Student: The target is an arthropod peptide-methionine (R)-S-oxide reductase, an enzyme that repairs oxidized methionine. Its site is mostly loops, with a few strand residues, and the binder is a nanobody.

The target sequence is: MATSFVVDRENLKQRLTNLQYNVTQNGYTEEPFTGEYNNCNDGGIYSCIVCEQQLFTSETKYESGCGWPAFFDSLDMNKLCFKPDYKKAPRIRTEITCAKCDAHLGHLFENGPKPTGKRYCINSASLKFERFPQQHS

The starting nanobody is: QVKLQESGGGLVQPGESLTLSCAVSVRISEFYSTGWYRQAPGKQREMVASIYSDGSTNYLDSVKGRFTVSRDNTKNTVKLQMNSLKPEDTAIYYCNAVEYDGDDADVYWGQGTQVTVSS

A model of the two together, with the target as the first chain:
């Protein structure tokens, strides 16, 4: 049988900040312009803070001006789940969750840049960043 | 529709000053954030200065103390006072405005104005 990821919420509450826990587990959105990675331009990989699944690369990150990290593509769409979000009815948004652990990440919009036209608008509080290994000269 | 129009760019010598202005087609009080971004050739666009609805400000570290963002609600303008300009400040400067409803943001951009500081 394939193993499934089991979320240990007691452990999460101890290792995550209150903001990280509420964003990933309760669907909160961090305040714009406050996130750790909003202005991050370093090269590296963004992973789910809950289960460490790799989700985005810095190469698709761009400055959307919206106040949250934005990516025009994901590493692998199979690592994400897309769900209708009715909180803004009659406007329906597309929620993005981590496919492995179901952590809330953010929302998908269709007003992104080429080549995809998509904007993956992601809470910094859902992500852990690992810089690419540096090379010696 | 929300429209942003920048003005005030130009060519200057190092150490000189410029004032950028952004005319906004709706009341500035409707925005959570207004401010300025810049993009130099070969670089990604970066935040330079923002002013939020509560009057607080945020600046790029390399411009702190030299640049001041302000808004004039009567004239519906956002301004960037740029003092002690350096060649590394050369870029296209964009006015930006953000509407925020507690959960979503809508972002508006101007067309940009060129600032060139000779080396």
């Amino acid at each position: 049988m394939a193993t499934s990821f089991v979320v240990d919420r007691e452990n999460l509450k101890q290792r995550l900040t209150n903001l990280q826990y509420n964003v990933t587990q309760n669907g909160y959105t961090e305040e714009p312009f406050t996130g750790e990675y909003n202005n991050c331009n370093d090269g590296g990989i963004y992973s789910c803070i809950v289960c460490e699944q790799q989700l985005f690369t810095s190469e698709t990150k761009y400055e959307s001006g919206c106040g949250w990290p934005a990516f025009f593509d994901s590493l692998d769409m199979n690592k994400l789940c897309f769900k209708p979000d009715y909180k803004k009815a009659p406007r329906i948004r597309t929620e993005i969750t981590c496919a492995k652990c179901d952590a809330h990440l953010g929302h998908l919009f269709e007003n992104g840049p080429k080549p995809t036209g998509k904007r993956y608008c992601i809470n910094s509080a859902s992500l852990k960043f690992e810089r690419f290994p540096q090379q010696h000269s | 529709q929300v429209k942003l129009q920048e003005s005030g760019g130009g060519l200057v010598q190092p150490g000189e000053s410029l004032t950028l202005s952004c005319a906004v087609s709706v009341r500035i009080s409707e925005f959570y954030s207004t401010g300025w971004y810049r993009q130099a050739p070969g670089k990604q666009r970066e935040m330079v200065a923002s002013i939020y609805s509560d009057g607080s400000t945020n600046y790029l570290d390399s411009v702190k103390g030299r640049f001041t963002v302000s808004r004039d609600n009567t004239k519906n303008t956002v301004k960037l006072q740029m003092n002690s300009l350096k060649p590394e400040d050369t870029a296209i400067y964009y006015c930006n405005a953000v509407e925020y409803d507690g959960d979503d943001a809508d972002v508006y951009w101007g067309q940009g104005t060129q600032v060139t500081v000779s080396s």

How do they meet?

Tutor: The structures are computed, and every outcome is a prediction about binding rather than a measurement. The nanobody's Y32, S33, Y52 and V98 gather around target F33. In its CDR3 loop, the acidic D101, D103 and D104 face a basic patch of target K88, R91 and R93, while Y100 and A105 touch target W68. Binder Y37, V107 and W109 cover target G65.

Student: Let's call the best design so far the reference. The first trial is D103→N. The aspartate hydrogen-bonds to target T29, lies against K88 and forms a salt bridge with R93. What happens?

Tutor: Predicted affinity decreases sharply, so the start remains the reference. The variant has no reliable pose from which to read contacts. Asparagine has nearly the same shape but no charge, which suggests that attraction to the basic patch matters.

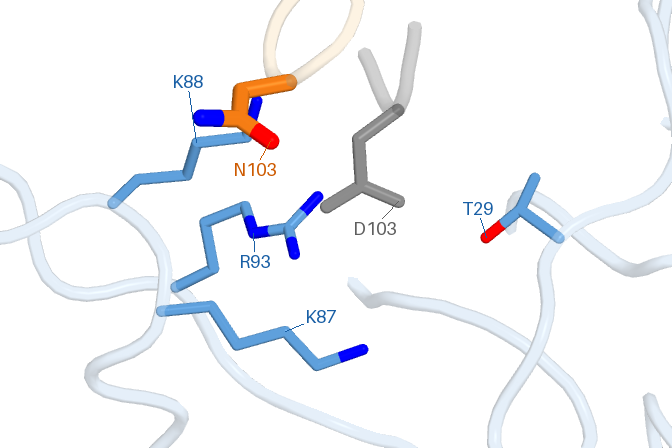
D103→N overlaid on the reference pose, with the old side chain gray, the new one orange, and target T29, K87, K88 and R93 blue. Throughout, dashed lines are the polar contacts of just the one model drawn; the text follows the consensus of the predictions, so the two can differ.

Student: What about Y100→T with A105→Y? Binder Y100 rests on target P32 and W68, and A105 also touches W68.

Tutor: The pair underperforms in silico and is dropped. Its placement is uncertain. Threonine may cover too little of that surface, or the new tyrosine may crowd it, but the effects cannot be separated.

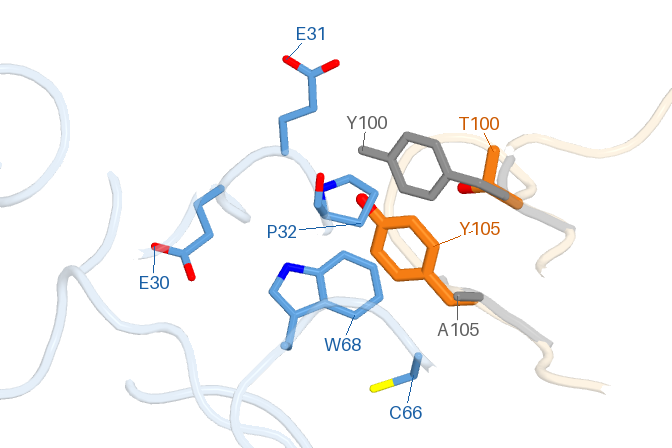
Y100→T and A105→Y overlaid on the reference pose, near target P32, C66 and W68.

Student: Suppose V98→W, at a valine touching target F33, is combined with D103→N, at the aspartate contacting target T29, K88 and R93.

Tutor: That gives a large predicted loss, with no dependable pose. D103→N does similar harm alone, so this says little about tryptophan at 98.

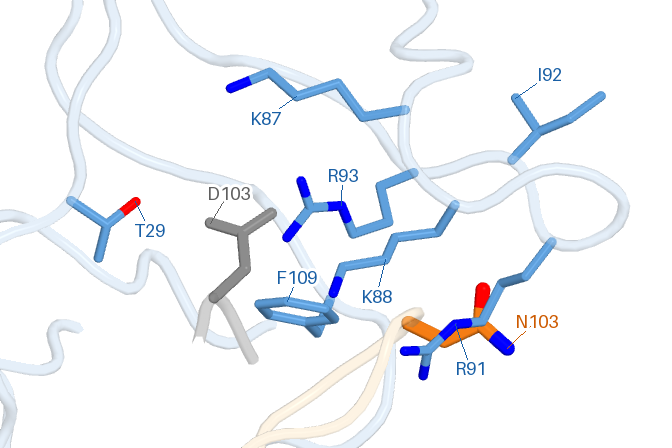
D103→N overlaid on the reference pose, among target T29, K88, R91 and R93.

Student: Binder V107, in CDR3, sits against target G65 and C66. How does V107→I fare?

Tutor: It is predicted to be strongly deleterious, and valine stays. The new contacts are uncertain. Isoleucine adds only a methylene group, but a side chain lying against glycine is close to the target's backbone and may have no room to grow.

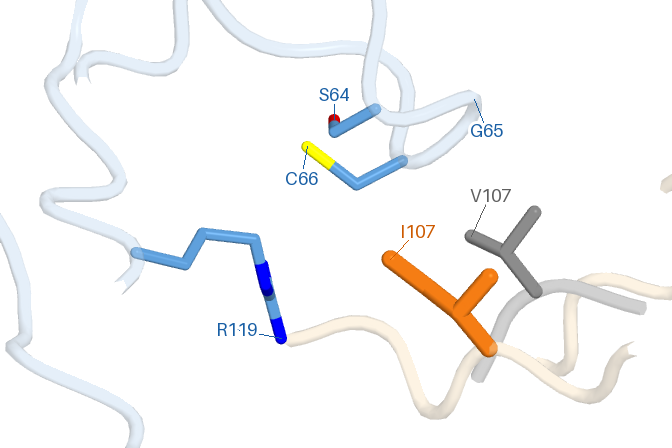
V107→I beside target S64, G65, C66 and R119.

Student: Binder D104 forms salt bridges with target R91 and R93, and also leans on R93. What does D104→E do?

Tutor: Predicted affinity increases, and this variant becomes the reference. E104 keeps the salt bridges and now lies against target F109 instead of R93. Elsewhere, binder Y32 gains packing against target E31. The longer side chain probably reaches the aromatic ring while still presenting its charge to the arginines.

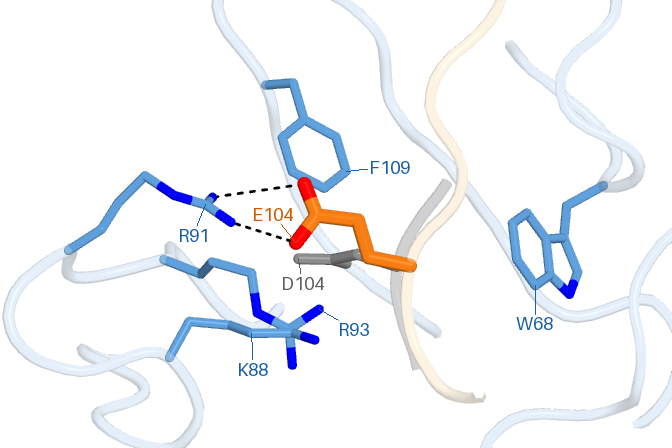
D104→E with target R91, R93 and F109.

Student: In this reference, binder D103 touches target K87 and K88 and forms salt bridges with them and with R93. What follows from D103→T?

Tutor: A large predicted loss, and the variant cannot be placed with confidence. Threonine can hydrogen-bond, but its neutral hydroxyl is presumably a poor substitute for a carboxylate among these positive charges.

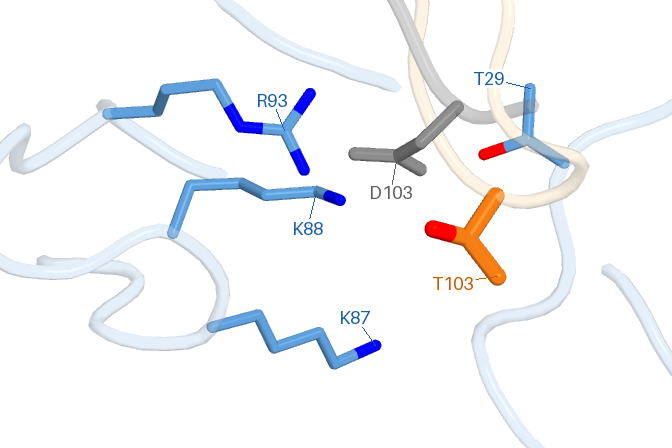
D103→T near target T29, K87, K88 and R93.

Student: And Y100→E, replacing the binder ring that lies on target P32 and W68?

Tutor: It underperforms badly in silico, leaving no trustworthy contacts. Proline and tryptophan offer a largely nonpolar surface, where a carboxylate would probably lose water without gaining a charged partner.

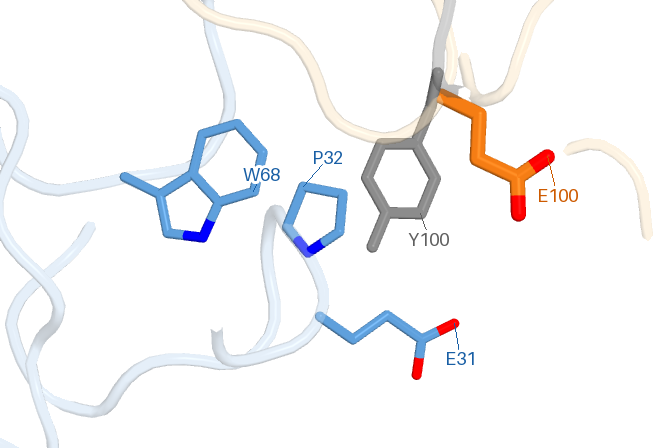
Y100→E overlaid on the reference pose, beside target E31, P32 and W68.

Student: How about D103→Q, at the aspartate paired with target K87, K88 and R93?

Tutor: Predicted affinity decreases steeply, so the reference still carries only D104→E. The pose is unresolved, but glutamine is longer and cannot form salt bridges, and either difference could contribute.

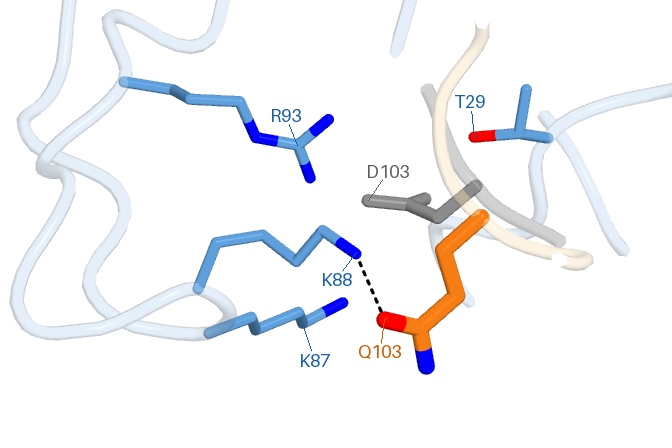
D103→Q with target T29, K87, K88 and R93.

Student: The next trial combines Y100→I and G102→Y. Binder Y100 contacts target P32 and W68, while G102 has no steady partner. What is the result?

Tutor: The pair is predicted to be beneficial, and both mutations join the reference. I100 still touches target P32 and W68, while Y102 rests on target T29 and hydrogen-bonds to its backbone. Binder D101 gains a backbone hydrogen bond to target K88. The packing of binder D103 shifts from target K88 to T29, and that of A105 from W68 to C66, while binder Y32 loses its packing against target E31. The added contact at T29 is a plausible explanation, but neither mutation is tested alone.

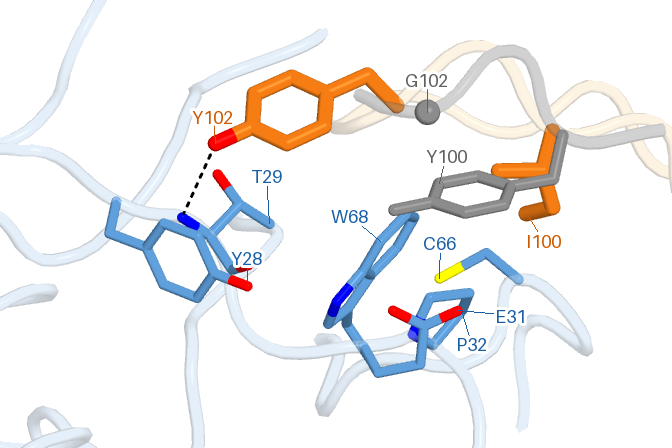
Y100→I and G102→Y among target T29, P32, C66 and W68.

Student: Binder Y32, in CDR1, lies against target P32 and F33, and binder V98 also meets F33. What do Y32→L and V98→I do together?

Tutor: They bring a large predicted loss and are discarded, with no clear pose to inspect. Leucine may fit less well than a flat ring, or isoleucine may crowd target F33. Either or both could be responsible.

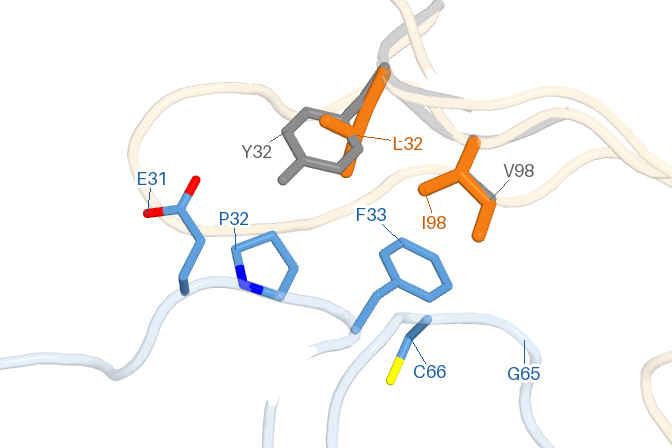
Y32→L and V98→I overlaid on the reference pose, near target E31, P32 and F33.

Student: What about Y102→K, at the tyrosine that touches target T29 and bonds to its backbone?

Tutor: That is predicted to be highly deleterious, so tyrosine stays. Lysine's contacts cannot be established. Removing the ring probably sacrifices the fit against T29, and a positive charge may be unwelcome so near the target's basic patch.

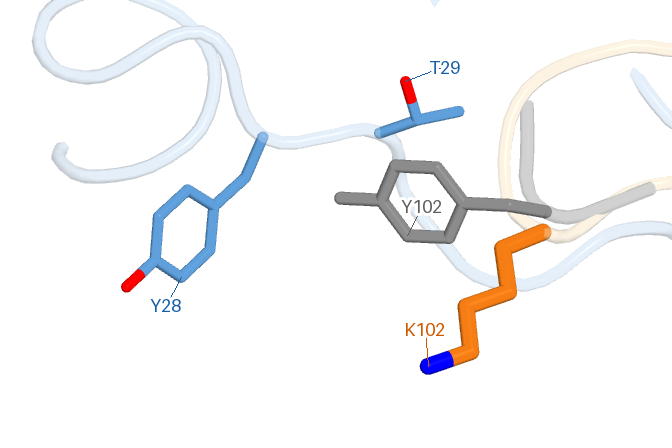
Y102→K beside target Y28 and T29.

Student: Now take Y32→E with D103→E. Binder Y32 touches target P32 and F33, while D103 rests on target T29 and forms salt bridges with K88 and R93.

Tutor: The combination greatly underperforms the reference in silico, and its binding geometry is uncertain. Glutamate at 32 puts charge by a nonpolar surface, while at 103 it keeps the charge but may be too long. This trial cannot tell us whether D103→E alone is tolerated.

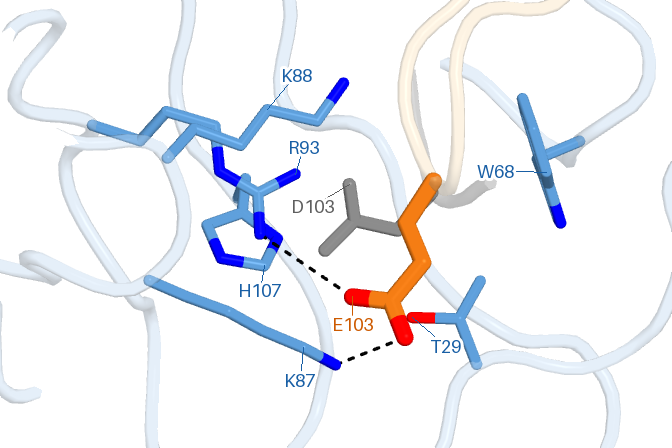
D103→E among target T29, K87, K88 and R93.

Student: Does D103→T behave differently on this reference, where the aspartate lies against target T29 as well as pairing with K88 and R93?

Tutor: Again the predicted loss is large, without a reliable pose. The neighboring I100 and Y102 apparently do not compensate for the missing carboxylate.

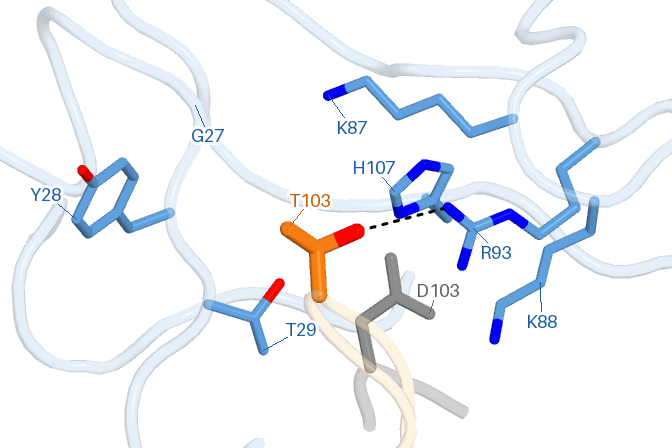
D103→T near target Y28, T29, K88 and R93.

Student: And D103→L, which puts a hydrophobic side chain at those same contacts with target T29, K88 and R93?

Tutor: Predicted affinity decreases greatly, and aspartate is retained. Where leucine would sit is unclear. It branches like aspartate, but its side chain offers neither charge nor hydrogen bonds, which likely suits this polar patch poorly.

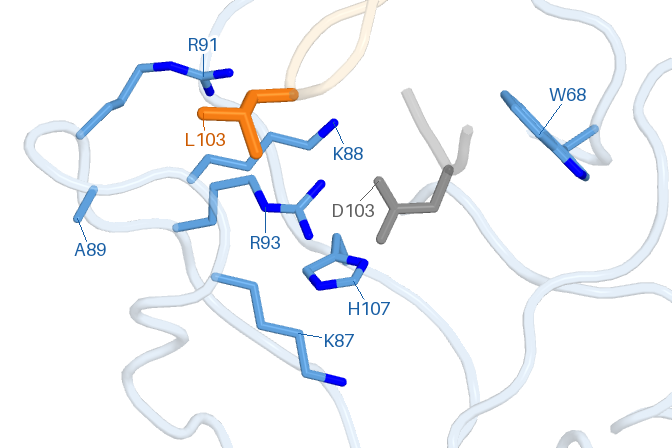
D103→L overlaid on the reference pose, by target K87, K88, R91 and R93.

Student: Binder S33, in CDR1, only grazes target F33 in the reference. What comes of S33→A?

Tutor: A predicted gain, and the mutation is carried forward. A33 now sits against the ring of target F33. Removing the hydroxyl leaves a small nonpolar side chain, which probably matches that aromatic surface better.

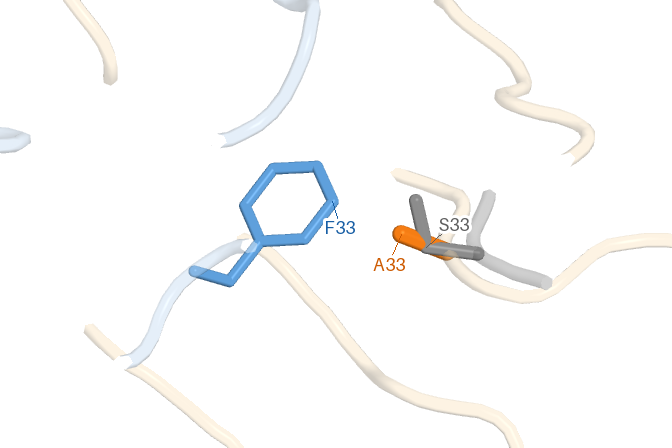
S33→A beside target F33.

Student: With A33 in place, what does D103→N do? The aspartate still touches target T29 and pairs with K88 and R93.

Tutor: It is predicted to be strongly deleterious, as on the starting design, and the reference stands. No convincing pose emerges. The improved packing at target F33 seems unable to offset the lost charge.

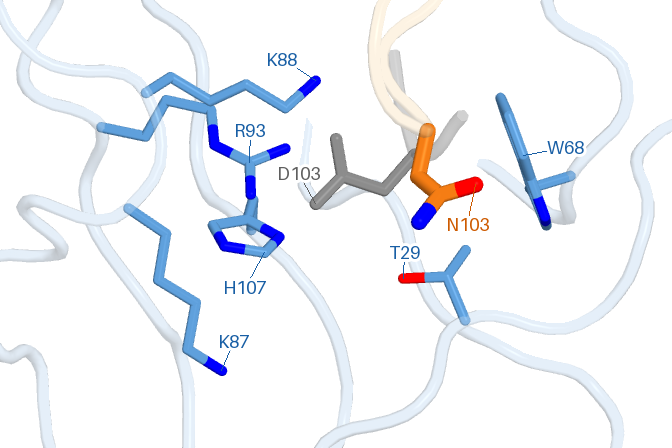
D103→N with target T29, K87, K88 and R93.

Student: Which design is best overall?

Tutor: The one carrying S33→A, Y100→I, G102→Y and D104→E. It far outperforms the start in silico, and its interface is predicted with confidence.

Its sequence is: QVKLQESGGGLVQPGESLTLSCAVSVRISEFYATGWYRQAPGKQREMVASIYSDGSTNYLDSVKGRFTVSRDNTKNTVKLQMNSLKPEDTAIYYCNAVEIDYDEADVYWGQGTQVTVSS

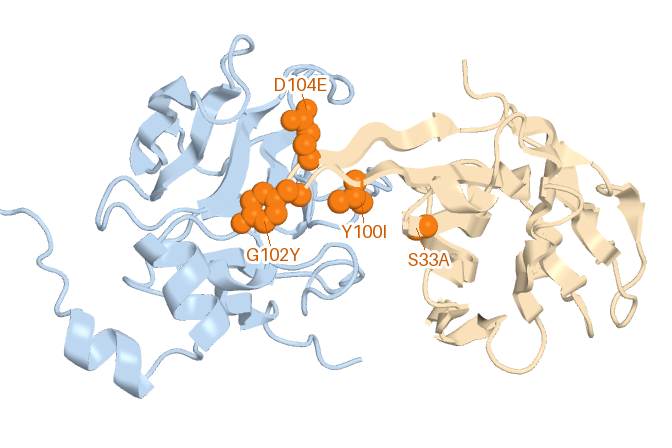
The whole final complex, with the target pale blue, the binder pale orange and the side chains that differ from the start as orange spheres.

Student: So what does this target want from a binder?

Tutor: The predictions favor an acidic CDR3 facing the basic patch, with binder D101 at target K88, D103 at K88 and R93, and E104 at R91 and R93. Aspartate at 103 has the strongest support, since asparagine, threonine, glutamine and leucine each bring a large predicted loss. At 104, glutamate is preferred to aspartate, perhaps because it also reaches target F109.

Around those charges, they favor closely fitted nonpolar or aromatic side chains. That means alanine at binder 33, alongside Y32, Y52 and V98 on target F33, and valine at 107 against target G65 and C66, with framework Y37 and W109 also covering G65. Binder I100 on target P32 and W68 and binder Y102 on target T29 are favored as a pair.

They argue against neutralizing binder 103, putting glutamate at 100 or lysine at 102, and enlarging 107 to isoleucine. Changes at 32, 98 and 105 also call for caution, though their predicted losses come only from combined mutations.